Student: This site on a TNase-like domain-containing protein is mostly helical and mixes methionines and tyrosines with charged and polar groups. How can a nanobody cover the greasy parts while satisfying the polar ones?

The target is: MYTYNAQIVDVYDGDTVTAIVDLGFHVQIEIKLRLLGINTPEINSTDSAKAKMARDYLRKLTLNQKVEIQTFKDKAEKYGRYLAIIYIKDQYGNKENVNQMMLNSGYAKEYL

The starting nanobody, numbered sequentially, is: EVQLVESGGGLVQAGGSLRLSCVASGINVSTNGIAWYRQPPGNERDWVATIYRTIVVYADSVKGRFTVSRDNAKNTLYLQMNSLEPEDTATYYCWDPKNDIWGQGTLVTVSS

Computed backbone of the complex, before any changes:
């Protein structure tokens, strides 16, 4: 289990983001992350309105924000993709799980 | 059965304020994600704000002017609208994305 400070710099859809991840020692990488355990409609699908709603919600929560991420290796890592849980802080300083927020707010569905 | 009922709409002069209410039943406003949308006359519905737990996100067009709050004892959300402009004229809806339930809406008319 790996936890990093990161900044979200792009939100492609409701379950896929690009982050600048701080690896420590003045080293940063840019990496595309899939949100673990959730699924949203594809932007270019017949359900594009719902896809854009999910994307826009995730953007408002995370885009250009400094966040904490927990990363997981996907067993299909040969495609260079990582899974992540994103945490943001609420107004009281408590961590909120963005993946769970997407699910429980109804913008995303569970993906096992 | 989930039900959402908006109220508090009316006619107001530009620069004025209104507070809308969304009374929920069948869900709990403290644990569910609920959104405010608005539909200007002759246009599609536009996202206004979403509240989930302690986090509220706003559309850029209303940020700084509109505030979402809730009263858990009354199972009610509020949308406080300040510095209203004629462009804010719309039917305002609350929406439960998880159950895909909309209220019937409340009309806000902002005169110049």
């Amino acid at each position: 289990m790996y936890t990093y400070n990161a900044q979200i710099v792009d939100v492609y859809d409701g379950d896929t983001v690009t982050a600048i991840v701080d690896l420590g020692f003045h080293v940063q990488i840019e990496i595309k992350l899939r949100l673990l355990g959730i699924n949203t409609p594809e932007i270019n699908s017949t359900d594009s309105a719902k896809a854009k709603m999910a994307r826009d919600y995730l953007r408002k929560l995370t885009l250009n924000q400094k966040v904490e991420i927990q990363t997981f290796k996907d067993k299909a890592e040969k495609y260079g993709r990582y899974l992540a849980i994103i945490y943001i802080k609420d107004q009281y300083g408590n961590k909120e799980n963005v993946n769970q927020m997407m699910l429980n707010s109804g913008y995303a569905k569970e993906y096992l | 059965e989930v039900q959402l009922v908006e109220s508090g709409g009316g006619l107001v002069q530009a620069g004025g304020s209104l507070r809308l209410s969304c009374v929920a039943s069948g869900i709990n406003v403290s644990t569910n994600g609920i959104a405010w949308y608005r539909q200007p006359p002759g246009n599609e519905r536009d996202w206004v704000a979403t509240i989930y737990r302690t986090i509220v996100v706003y559309a850029d067009s209303v940020k700084g002017r509109f505030t979402v709050s809730r009263d858990n004892a009354k199972n009610t959300l509020y949308l406080q609208m300040n510095s209203l402009e004629p462009e804010d004229t719309a039917t305002y809806y609350c929406w439960d994305p998880k159950n895909d339930i909309w209220g019937q809406g409340t009309l806000v008319t902002v005169s110049s």

Tutor: We can ask that of each mutant, comparing it with the running best. All structures and outcomes here are model predictions, and experiments might disagree.

Student: Binder T54, in CDR2, rests against target D90 and hydrogen-bonds to it. What does T54S do to binding?

Tutor: Predicted binding weakens, and the mutant cannot be placed reliably. Serine keeps the hydroxyl, so threonine's methyl may add packing or help aim it.

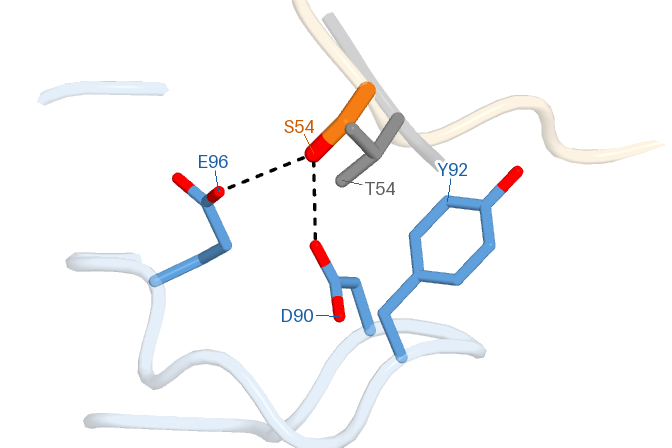
T54S near target D90, Y92 and E96, with old side chains gray, new ones orange and target residues blue in the close-ups. The close-ups each come from a single predicted structure, whose polar contacts are dashed; the description keeps to bonds found in a majority of the models.

Student: Binder Y52, in CDR2, contacts target M101 and N104, hydrogen-bonding to N104. Does Y52F leave affinity intact?

Tutor: No, predicted affinity drops, and the pose is uncertain. Phenylalanine lacks only the hydroxyl, which suggests that its hydrogen bond matters.

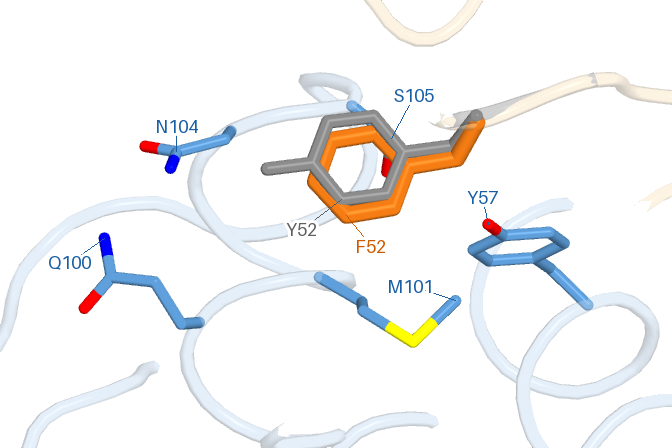
Y52F, overlaid on the earlier pose, near target M101, N104 and S105.

Student: Binder R53, in CDR2, forms a salt bridge with target E96. Judge R53G: does binding drop?

Tutor: No, it is predicted to climb, and this becomes the running best. G53 makes no lasting contact, but binder Y58 gains a backbone hydrogen bond to target K60. Perhaps glycine lets the loop settle better, outweighing an ion pair that water would weaken.

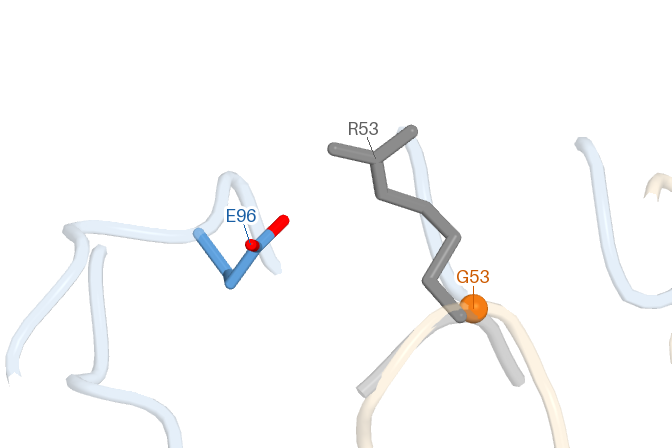
R53G beside target E96.

Student: Binder G33, in CDR1, just grazes target N104 and S105. Before I order G33Q, does it hurt binding?

Tutor: Yes, modelled binding suffers badly, with no dependable pose. Glutamine could offer hydrogen bonds, but there is probably too little room.

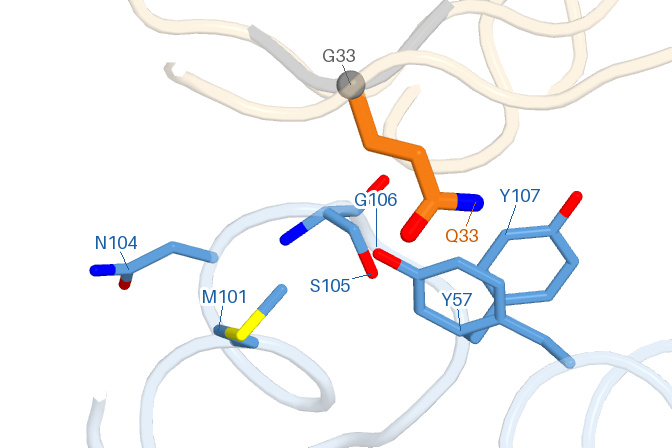
G33Q, overlaid on the earlier pose, near target N104, S105 and Y107.

Student: What consequence does the shorter G33T have at that same spot?

Tutor: Binding is computed to weaken, again without a trustworthy pose. Threonine branches close to the backbone and may crowd the target.

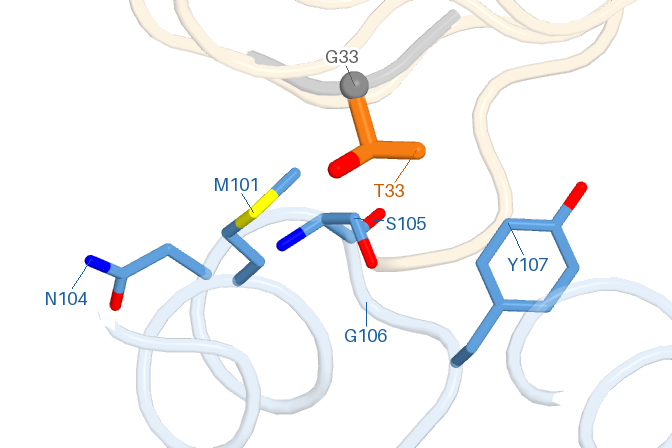
G33T, overlaid on the earlier pose, near target N104, S105 and G106.

Student: Does G33S, smaller still, preserve affinity?

Tutor: No, predicted affinity falls steeply, and the placement is unsure. Serine fares worse than threonine, so size alone is no explanation; glycine's backbone freedom may also count.

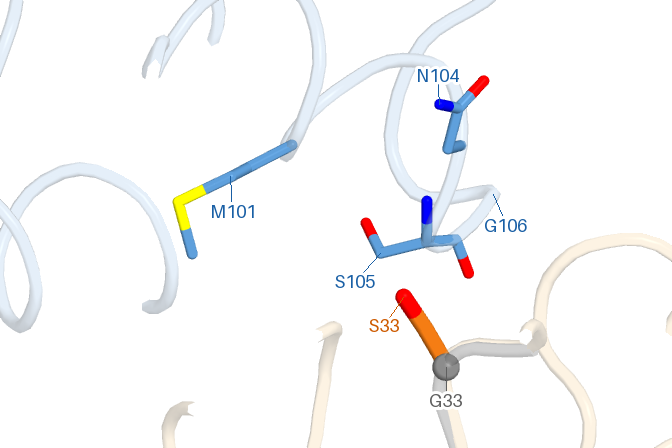
G33S, overlaid on the earlier pose, near target N104, S105 and G106.

Student: Binder I55, in CDR2, lies against target I88, D90, E96 and M101. Does binding drop with I55V?

Tutor: No, modelled binding rises, so I55V joins R53G in the running best. Valine keeps only D90 and M101, and binder Y58's hydrogen bond disappears. The contacts don't explain the gain, though a shorter branch might fit more easily.

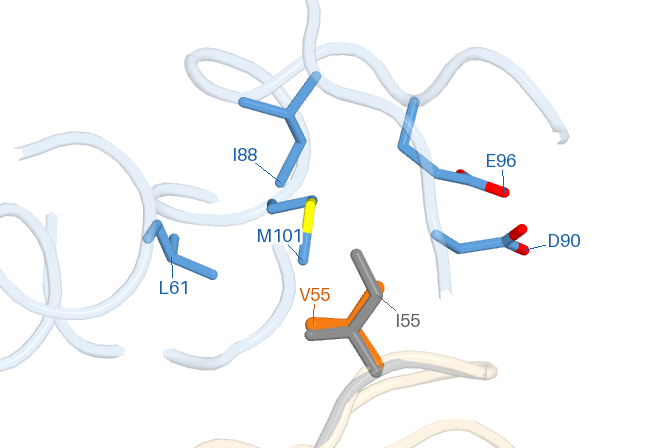
I55V among target I88, D90, E96 and M101.

Student: Binder V57, also in CDR2, sits against target Y57 and K60. Would ordering V57I cost me binding?

Tutor: Yes, a large loss is predicted, and no reliable pose emerges. Valine may already fill the space against this helix, leaving none for another carbon.

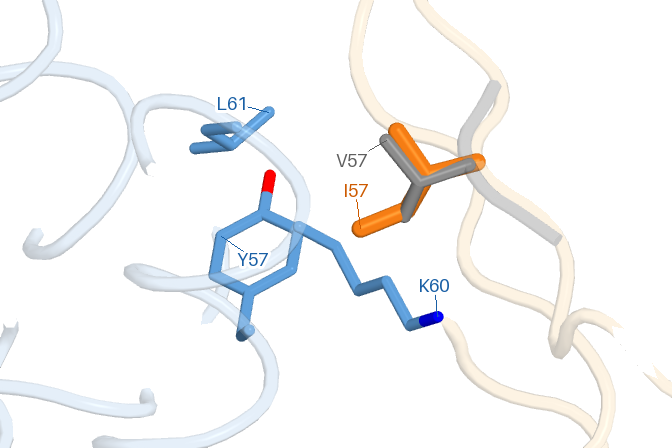
V57I beside target Y57, K60 and L61.

Student: Back at binder G33, beside target N104 and S105, what does G33R do?

Tutor: Expected binding becomes much weaker, with the pose in doubt. Arginine probably forces bulk and charge into a tight spot.

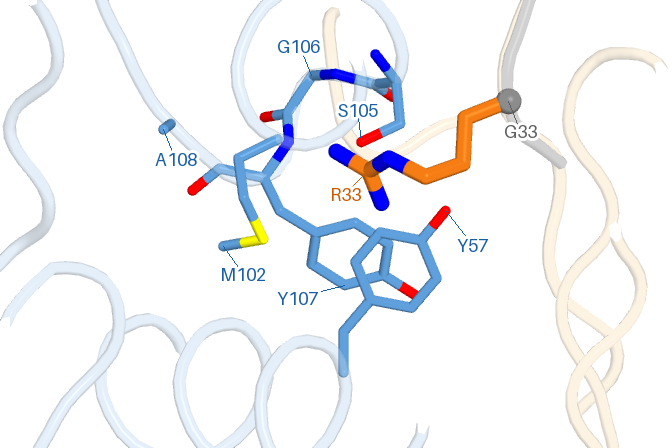
G33R, overlaid on the earlier pose, near target Y57, S105 and Y107.

Student: Binder T50, in CDR2, touches target Y57 and Y107 and hydrogen-bonds to Y107. Does affinity survive T50I?

Tutor: No, predicted affinity plunges, and the complex is uncertain. Isoleucine is larger and cannot make that hydrogen bond; either change could be responsible.

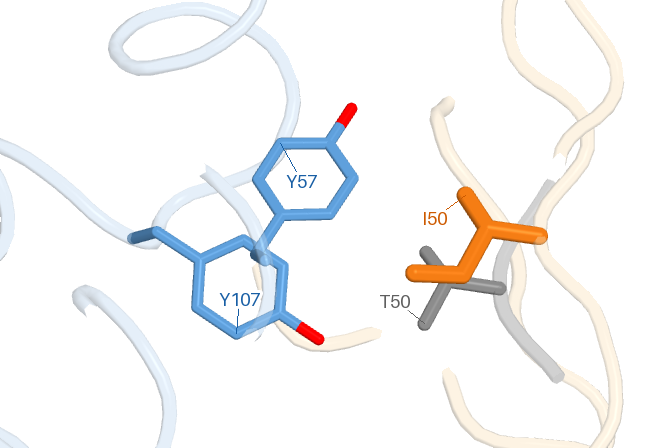
T50I beside target Y57 and Y107.

Student: Judge G33K, replacing the binder glycine that brushes target N104 and S105. Does binding fall?

Tutor: Yes, sharply in the model, which settles on no convincing pose. Lysine is flexible, but likely brings the same crowding and charge as arginine.

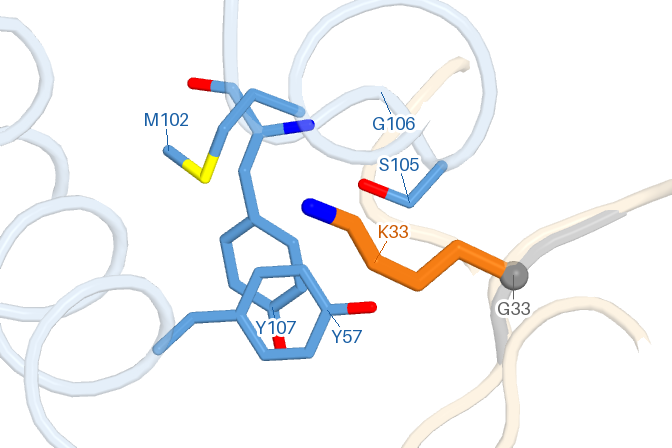
G33K, overlaid on the earlier pose, near target Y57, S105 and Y107.

Student: Binder A59, in CDR2, only skims target K60. Before A59G goes on my order sheet, does it hurt?

Tutor: No, it is predicted to help greatly, and the running best now carries it too. G59 has no persistent contact, but binder framework residue W47 gains packing against target D56 and Y57. Removing the methyl may let that ring lie closer to the helix.

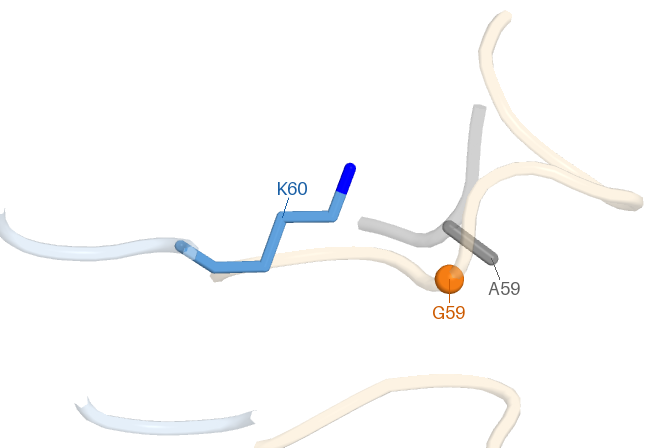
A59G beside target K60.

Student: Binder P97, in CDR3, leans on target G106 and Y107. How does P97A affect binding?

Tutor: Computed binding weakens. Alanine keeps G106 but loses Y107. Proline's ring probably supplies a surface for the tyrosine and may stiffen the loop.

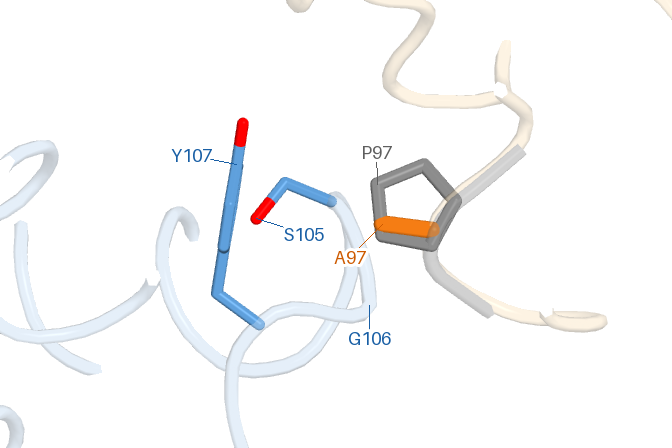
P97A near target S105, G106 and Y107.

Student: In the running best, binder Y52 touches target M101, N104 and S105, still hydrogen-bonding to N104. Is affinity intact with Y52F here?

Tutor: No, predicted affinity drops a long way. Phenylalanine retains the packing but loses the hydrogen bond, strengthening the inference that the hydroxyl matters.

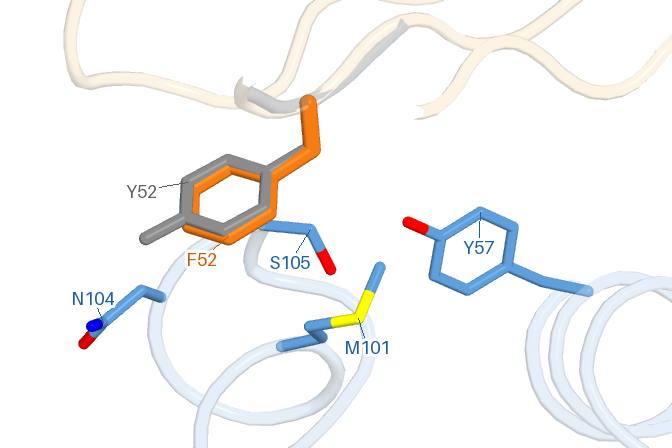
Y52F near target M101, N104 and S105.

Student: Binder W95, in CDR3, spans target K50, M53 and Y107. Does binding decline with W95L?

Tutor: Yes, modelled binding falls heavily. Leucine reaches only M53. Binder D100 also loses its salt bridge to target K50, and binder T54 its packing on target Y92. The broad indole likely steadies the wider interface.

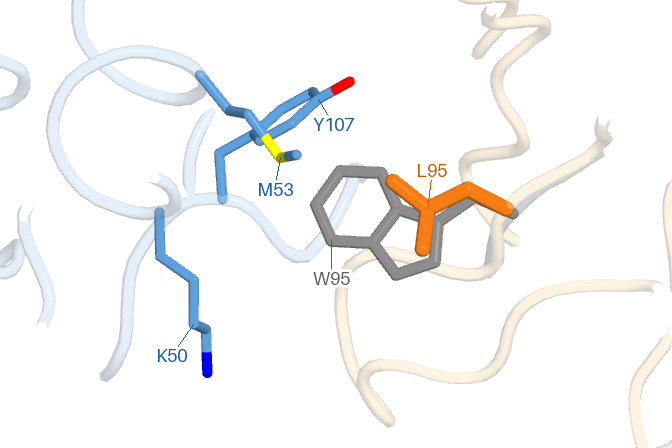
W95L near target K50, M53 and Y107.

Student: Binder G33 still lightly touches target N104 and S105. If I order G33S on this running best, does binding suffer?

Tutor: Yes, it is predicted to weaken. Serine now rests against S105, but that contact apparently does not repay the lost space or flexibility.

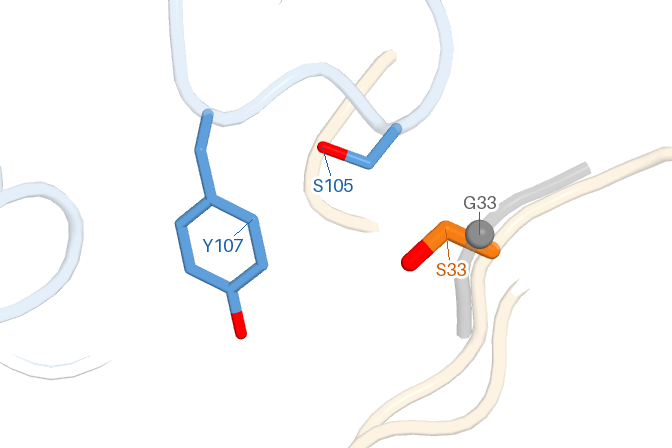
G33S beside target S105 and Y107.

Student: Which design comes out best overall?

Tutor: The one carrying R53G, I55V and A59G. Its predicted binding is far better than at the start, and its interface is modelled with confidence.

Its sequence is: EVQLVESGGGLVQAGGSLRLSCVASGINVSTNGIAWYRQPPGNERDWVATIYGTVVVYGDSVKGRFTVSRDNAKNTLYLQMNSLEPEDTATYYCWDPKNDIWGQGTLVTVSS

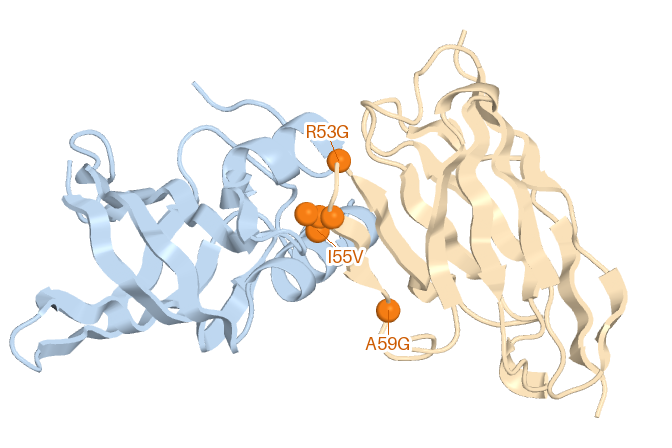
The final complex, with the target pale blue, the binder pale orange and side chains that differ from the start as orange spheres.

Student: So what does this target want from a binder?

Tutor: The predictions favor broad rings over its hydrophobic surfaces: binder W95 across target K50, M53 and Y107, binder P97 against target Y107, and binder W47 along target D56, Y57 and K60. They favor hydroxyls with partners: binder T50 with target Y107, binder Y52 with target N104, and binder T54, methyl included, with target D90. Binder D60 and D100 pair with target K60 and K50, respectively, though neither is mutated here.

Elsewhere the predictions favor small residues, with glycine at binder positions 33, 53 and 59 and valine at 55 and 57. Avoid adding a side chain at 33, enlarging 57, removing the hydroxyls at 50 and 52, or shrinking the ring-bearing residues at 95 and 97.